# Substitutions in a minibinder against an N-acetyltransferase

The target is an N-acetyltransferase from Actinomycetota, or possibly one domain of it.

Target sequence: MQFVPDDFDPPLSLETDDFRLEPLGPEHNERDHGAWMSSIDHIHATPGFPDGNWPTAMSLERNLEDLEMHARHFVERIGFTYSVLDGDDVVGCVYIYPTKLDDHDADVSSWVTERRASLDAPLWQAVSAWIADVWPFASPRYDGR

Starting minibinder sequence: NLDAVLNEEDYEKIEQFLKENGFADTAEEFVEELKAKGVITVRAIAGWLWYHLRMNGSEASAKEIEAFIKTLTQ

Here is the predicted structure of the unmutated complex.
Amino acid sequence: MQFVPDDFDPPLSLETDDFRLEPLGPEHNERDHGAWMSSIDHIHATPGFPDGNWPTAMSLERNLEDLEMHARHFVERIGFTYSVLDGDDVVGCVYIYPTKLDDHDADVSSWVTERRASLDAPLWQAVSAWIADVWPFASPRYDGR
Amino acid sequence: NLDAVLNEEDYEKIEQFLKENGFADTAEEFVEELKAKGVITVRAIAGWLWYHLRMNGSEASAKEIEAFIKTLTQ
């Protein structure tokens, strides 16, 4: 069972008037770490995160290990993570990974920073449409806003 | 080899890894659900295992999970 078909090319961007997505990698580390470290309680209150261990405070070096893993996963088609940017600022993140749920073929989750909380619903709407239009999933799970 | 198909020994390793990493009470059910889905590759389980463990309370590091994945289908 494959997560995505062999002929699927994961998109390298999603652009809107308010933000853009690009694959998460090591080059985002300081901005990504700063973004979620400033927003830990906010992210735990976000649909899809309230019972998880992450986010919990960690060093910049541990965050880099996670980002290197996400970049490898993208290339190896294991799972796909995107940084959400406004200009040069990281304002959120989107994760697209395999699920074990019987009625779903992907898990999608996203967060935005506390300072940019108003982007959460627009991000959810843009990503939901993107998943429906571009990605090969018939039944993704993406907790609503 | 990410395209390698999991065998019975791999499922036993996955169950044990889950038990050791905070999911002892659900590990057997999870593995039974995986087996019921049929043919599963290392690639598929690597993505799920990383996401499930990191997002749901495991203290395992990215490197520990990666090292475990490399043991599958040996």
């Amino acid at each position: 069972m494959q997560f995505v078909p062999d002929d699927f090319d994961p998109p390298l961007s999603l652009e809107t008037d308010d933000f853009r997505l690009e694959p998460l990698g090591p080059e985002h580390n300081e901005r990504d770490h700063g973004a979620w470290m400033s927003s830990i309680d906010h992210i735990h209150a976000t649909p899809g995160f309230p019972d998880g261990n992450w986010p919990t405070a960690m060093s910049l070096e541990r965050n880099l290990e996670d980002l290197e893993m996400h970049a490898r996963h993208f290339v190896e088609r294991i799972g796909f993570t995107y940084s959400v940017l406004d200009g040069d600022d990281v304002v959120g993140c989107v994760y697209i990974y395999p699920t074990k749920l019987d009625d779903h073929d992907a898990d999608v989750s996203s967060w935005v920073t506390e300072r940019r909380a108003s982007l959460d619903a627009p991000l959810w709407q843009a990503v939901s449409a993107w998943i429906a239009d571009v990605w090969p999933f018939a039944s993704p799970r993406y907790d609503g806003r | 080899n990410l395209d390698a198909v999991l065998n019975e020994e791999d499922y036993e390793k996955i169950e044990q890894f889950l038990k050791e990493n905070g999911f002892a009470d659900t590990a057997e059910e999870f593995v039974e659900e995986l087996k019921a889905k049929g043919v599963i590759t290392v690639r598929a389980i690597a993505g799920w295992l990383w996401y499930h463990l990191r997002m749901n309370g495991s203290e395992a590091s990215a490197k520990e999970i990666e090292a475990f994945i490399k043991t599958l289908t040996q």

All structures and outcomes here are computed predictions, and none has been tested by experiment.

1. The first variant is A44W, in the binder's third helix, where Ala44 only grazes the target's Met1 and Pro98. The predicted consequence is that binding improves greatly. Trp44 lies against target Met1, Phe3, Pro98 and Thr99, and its broad ring probably covers a largely nonpolar patch that alanine leaves exposed. This variant becomes the baseline.

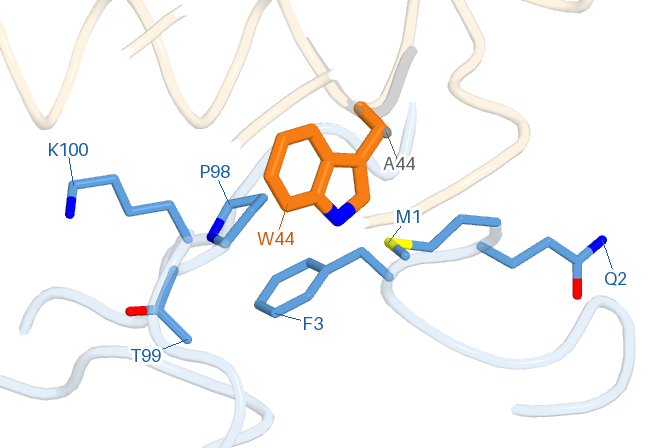
A44W, with the old side chain in gray, the new one in orange, and target residues including Met1, Phe3, Pro98 and Thr99 in blue. Dashes in these pictures mark polar contacts in a single prediction; the description keeps to bonds found in a majority of the models.

2. A62Y changes an alanine in the binder's fourth helix that rests on target Met69. Per the model, it probably lowers affinity sharply. Tyr62 keeps Met69 and also reaches target Glu65, so the contacts alone do not explain the drop. The ring may be too bulky for the helix to sit comfortably. Ala62 stays.

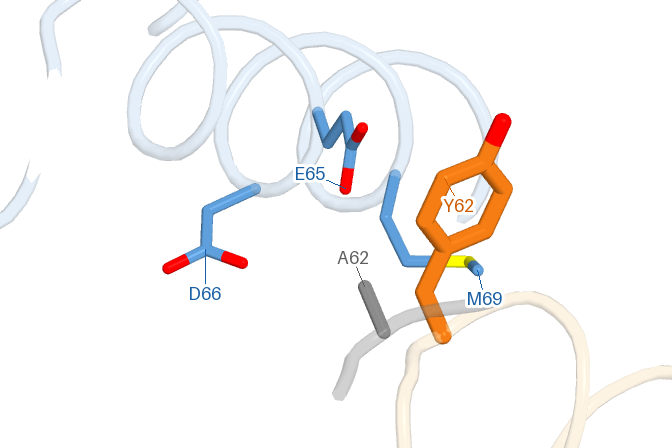
A62Y beside target Glu65, Asp66 and Met69.

3. A62S replaces the same alanine, next to target Met69. The resulting complex is predicted to be tighter than the baseline's. Ser62 still touches Met69 and forms a hydrogen bond with target Asp66, while binder Trp50 gains contact with target Tyr95. Serine seems to supply a polar partner with little added bulk. A62S joins A44W in the baseline.

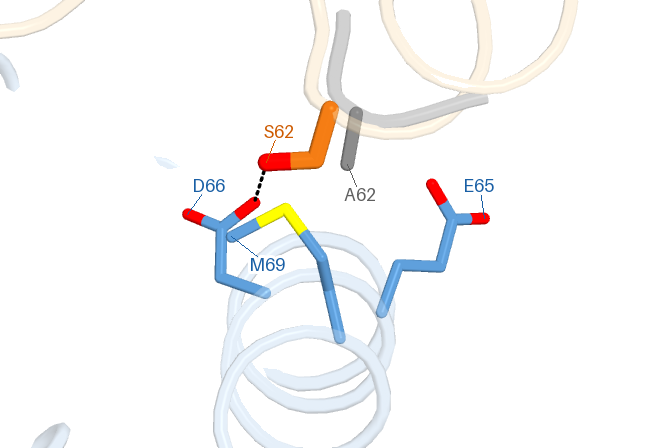
A62S beside target Glu65, Asp66 and Met69.

4. A46I enlarges a third-helix alanine that sits against target Ile78. Here the prediction is that binding worsens. Ile46 touches target His73 as well as Ile78, but binder Leu2 loses Ile78, and binder Arg54 loses target Trp54. The branched side chain may push other parts of the interface apart, and the baseline keeps Ala46.

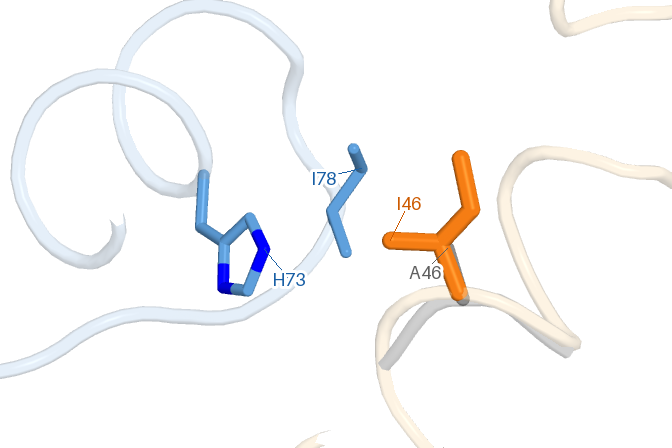
A46I with target His73 and Ile78.

5. F30D is in the binder's second helix, where Phe30 leans on target Lys100. According to the model, it probably boosts affinity. Asp30 forms a salt bridge with Lys100, and binder Glu33 now also packs against that lysine. Pairing the lysine's charge apparently outweighs the losses, which include the salt bridge from binder Lys37 to target Asp102. The baseline is now A44W+A62S+F30D.

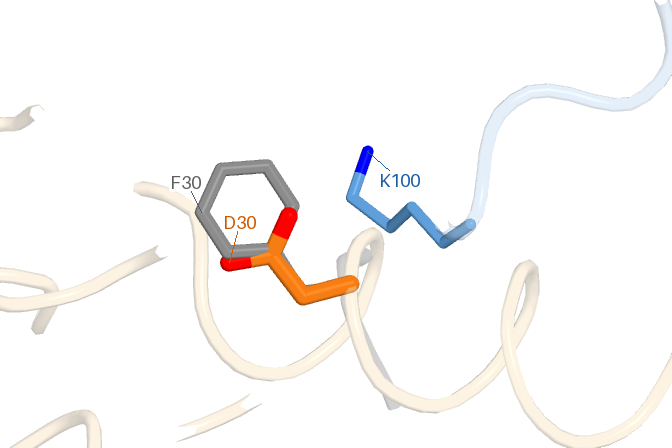
F30D with target Lys100.

6. Y51R replaces a third-helix tyrosine that contacts target Tyr97 and Asp107 and hydrogen bonds to target Ser109. The modelled complex is likely looser than with the baseline. Of those partners Arg51 keeps only Tyr97, and the binder also loses backbone hydrogen bonds to target Asp51 and Gly52. Despite the nearby aspartate, the site appears to prefer a hydroxyl-tipped ring to a flexible cation. Tyr51 stays.

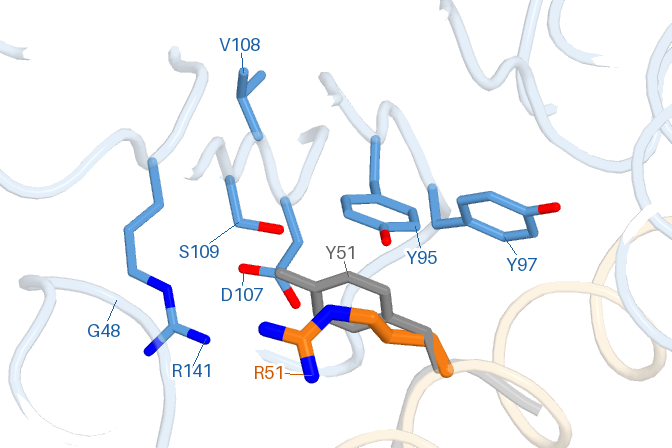
Y51R among target residues including Tyr95, Tyr97, Asp107 and Ser109.

7. E66D shortens a fourth-helix glutamate that lies along target Met69 and forms a salt bridge with target Arg72. With this substitution, binding is expected to hold. The binder's new aspartate keeps the bridge but lets go of Met69, suggesting that charge matters more than length here. The baseline retains Glu66.

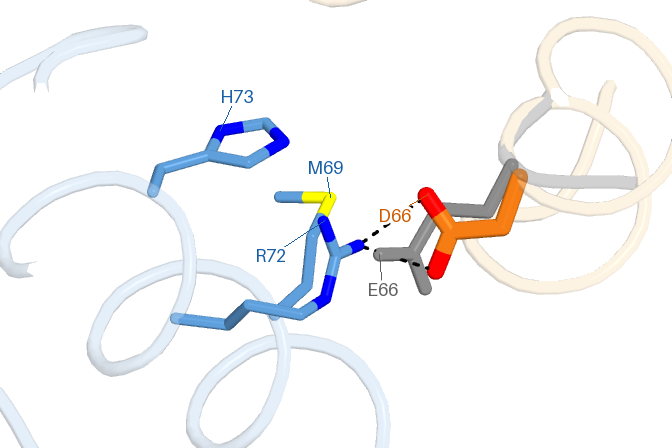
E66D with target Met69, Arg72 and His73.

8. S61E alters a binder loop serine that only brushes target Arg62. Per the model, it probably leaves affinity about where it was. Glu61 settles against Arg62 in a salt bridge, and binder Arg54 gains a hydrogen bond to target Tyr95. The cost of ordering these side chains and stripping their water may cancel the benefit. The substitution is not kept.

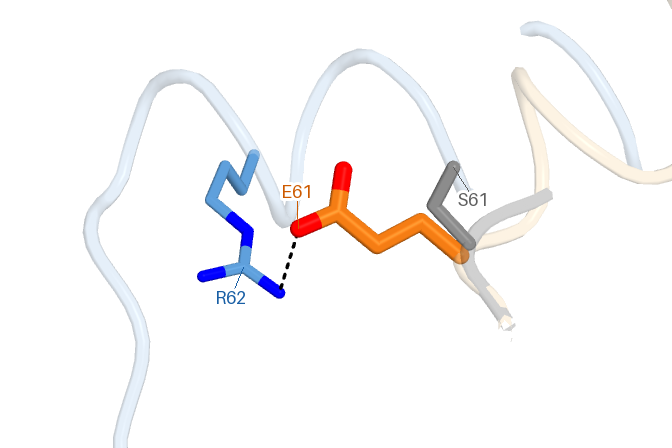
S61E with target Arg62.

9. S62I replaces the binder serine that hydrogen bonds to target Asp66 and touches target Met69. This complex is predicted to be looser than the baseline's. Ile62 contacts both residues but cannot make the hydrogen bond, and binder Glu66 slips off Met69. Together with the tyrosine result, this suggests that the position suits a small side chain, preferably with a hydroxyl. Ser62 stays.

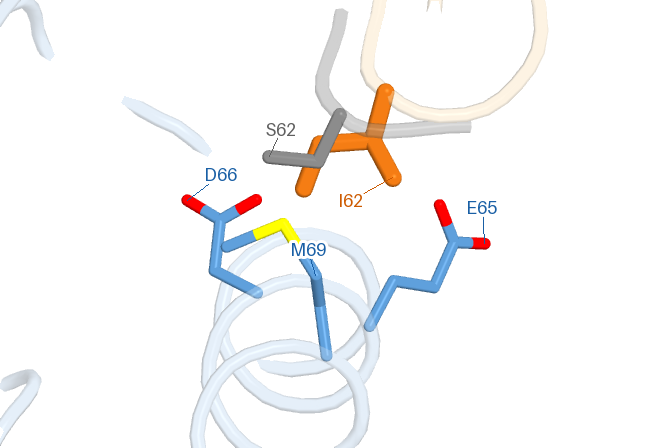
S62I beside target Glu65, Asp66 and Met69.

10. G57Y adds a side chain to a binder loop glycine whose backbone hydrogen bonds to that of target Asp51. The computed effect is weaker binding. Tyr57 only skims target Asp51 and Asn53. The backbone bond disappears, as does the one between binder Met55 and target Gly52, although new ones form with Asn53. Glycine probably permits a loop shape that tyrosine disfavors, and it remains in the baseline.

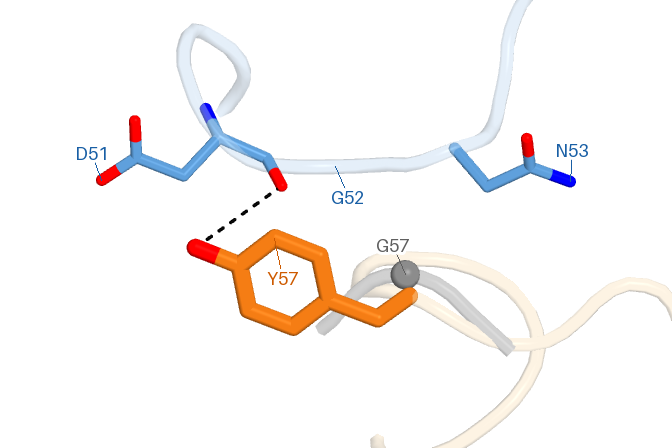
G57Y with target Asp51, Gly52 and Asn53.

11. W50N swaps out a third-helix tryptophan nestled among target Met69, His70, His73, Tyr95 and Tyr97. The model indicates that it probably lowers affinity. Asn50 reaches only Met69 and His73. A small amide presumably cannot fill this aromatic-rich site, where the tryptophan spans from the target's helix to its strands. Trp50 stays.

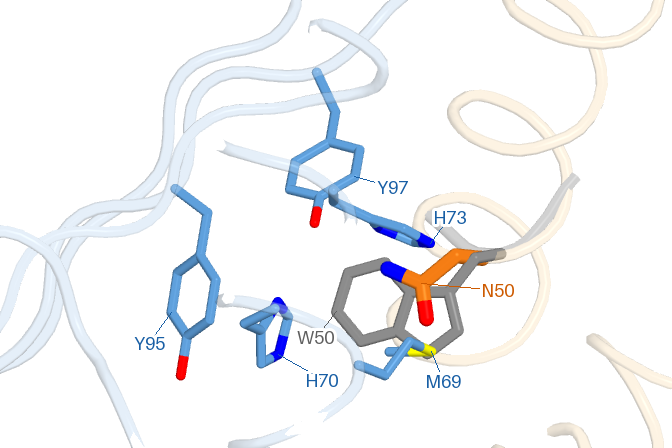
W50N among target Met69, His70, His73, Tyr95 and Tyr97.

12. M55F sits at the end of the binder's third helix, where Met55 touches target Phe49 and shares a backbone hydrogen bond with target Gly52. The modelled complex is about as tight as the baseline's. Phe55 preserves both interactions and adds contact with target Trp54 and Tyr95. Either hydrophobic side chain seems adequate, and the baseline is unchanged.

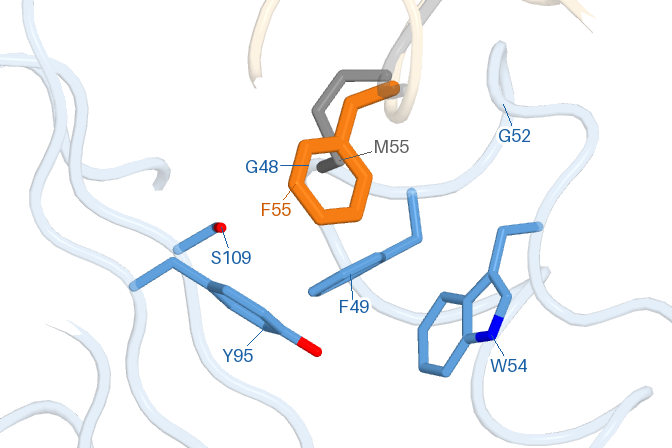
M55F among target residues including Phe49, Gly52, Trp54 and Tyr95.

13. L34E puts a charge on the binder's second helix, where Leu34 has only glancing contact with target Lys100. The predicted result is that binding worsens. Glu34 hardly engages target Thr99 or Lys100, and binder Glu33 and Lys37 no longer pack against Lys100. Contacts are also gained elsewhere, so the cause is unclear, but the leucine may help position this helix. Leu34 stays.

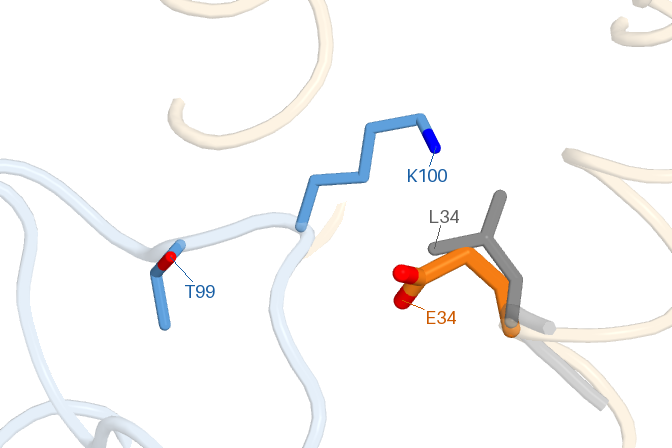
L34E with target Thr99 and Lys100.

14. W44I replaces the binder tryptophan that now covers target Met1, Phe3, Pro98, Thr99 and Lys100. Per the model, it probably reduces affinity. Ile44 retains only Phe3 and Pro98, and binder Tyr51 loses its hold on target Asp107 and Ser109. Like alanine, isoleucine appears too small for this patch, even though it is hydrophobic. Trp44 stays.

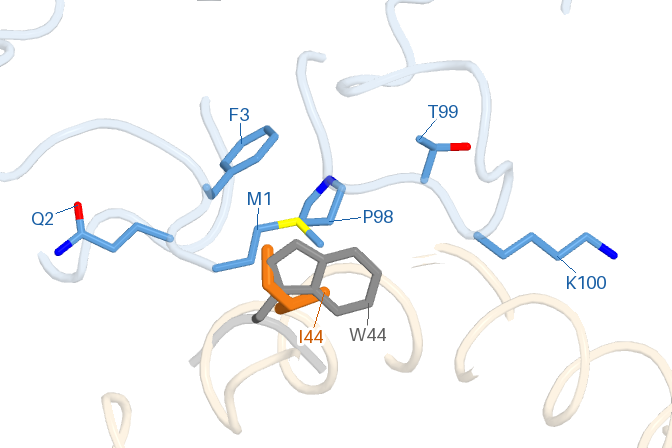
W44I among target residues including Met1, Phe3, Pro98, Thr99 and Lys100.

15. S61D returns to the binder loop serine in faint contact with target Arg62. The complex is predicted to be about as tight as with the baseline. Asp61 likewise scarcely reaches Arg62, while binder Lys63 gains a salt bridge to target Glu65. Since neither acidic residue helps, this position probably contributes little. The baseline keeps Ser61.

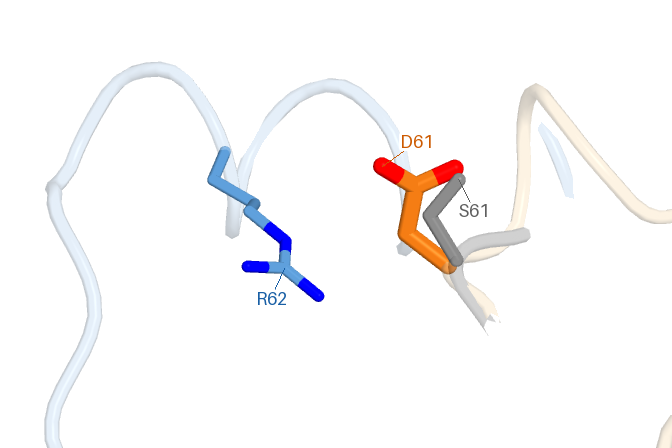
S61D with target Arg62.

16. K37M removes the charge from a second-helix lysine that rests against target Met1 and Lys100. Here binding is predicted to hold. Met37 touches the same residues, which suggests that in this baseline the lysine contributes mainly through its hydrocarbon stem. The substitution is not carried forward.

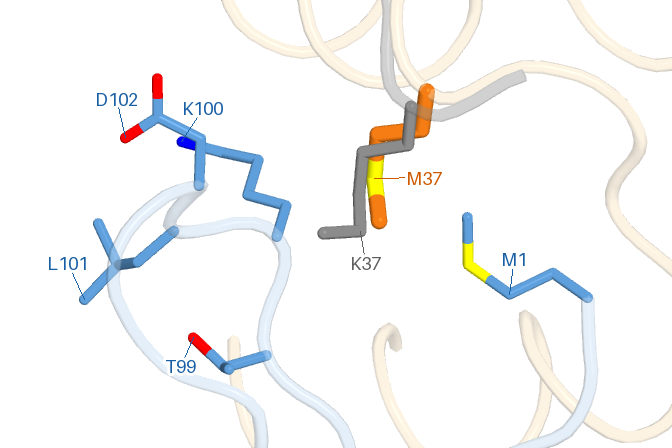
K37M with target residues including Met1, Lys100 and Asp102.

The best design overall is A44W+A62S+F30D. It is predicted to bind far better than the starting design, and its interface is modelled with confidence.

Final minibinder sequence: NLDAVLNEEDYEKIEQFLKENGFADTAEEDVEELKAKGVITVRWIAGWLWYHLRMNGSEASSKEIEAFIKTLTQ

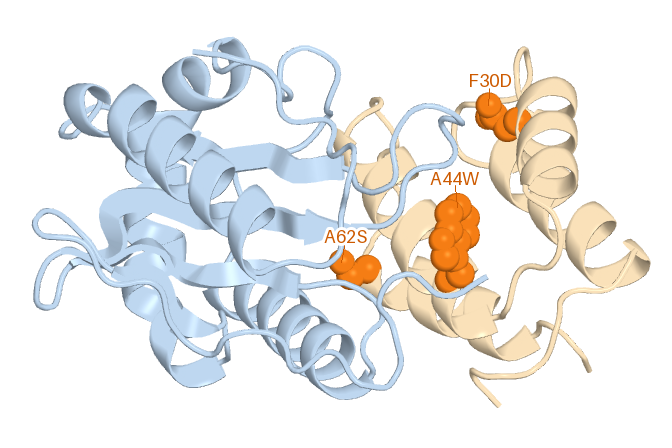
The whole final complex, with the target in pale blue, the binder in pale orange and the side chains that differ from the start as orange spheres.

Against this target, the predictions favor an interface built on large aromatic residues in the binder's third helix. Trp44 covers the patch around target Phe3 and Pro98, Trp50 fills the site between target Met69 and Tyr97, and Tyr51 hydrogen bonds to target Ser109. Around that core, they favor short polar side chains with a specific partner: binder Asp30 for target Lys100, and binder Ser62 for target Asp66.

They also favor keeping the binder's small Ala46, flexible Gly57 and nonpolar Leu34. There is more latitude at binder positions 37, 55, 61 and 66, where the substitutions tried leave predicted binding about the same. The changes the predictions disfavor are shrinking either of those tryptophans, trading Tyr51 for arginine, placing an acid at position 34, and adding bulk at positions 46, 57 or 62, even when the larger side chain touches more of the target.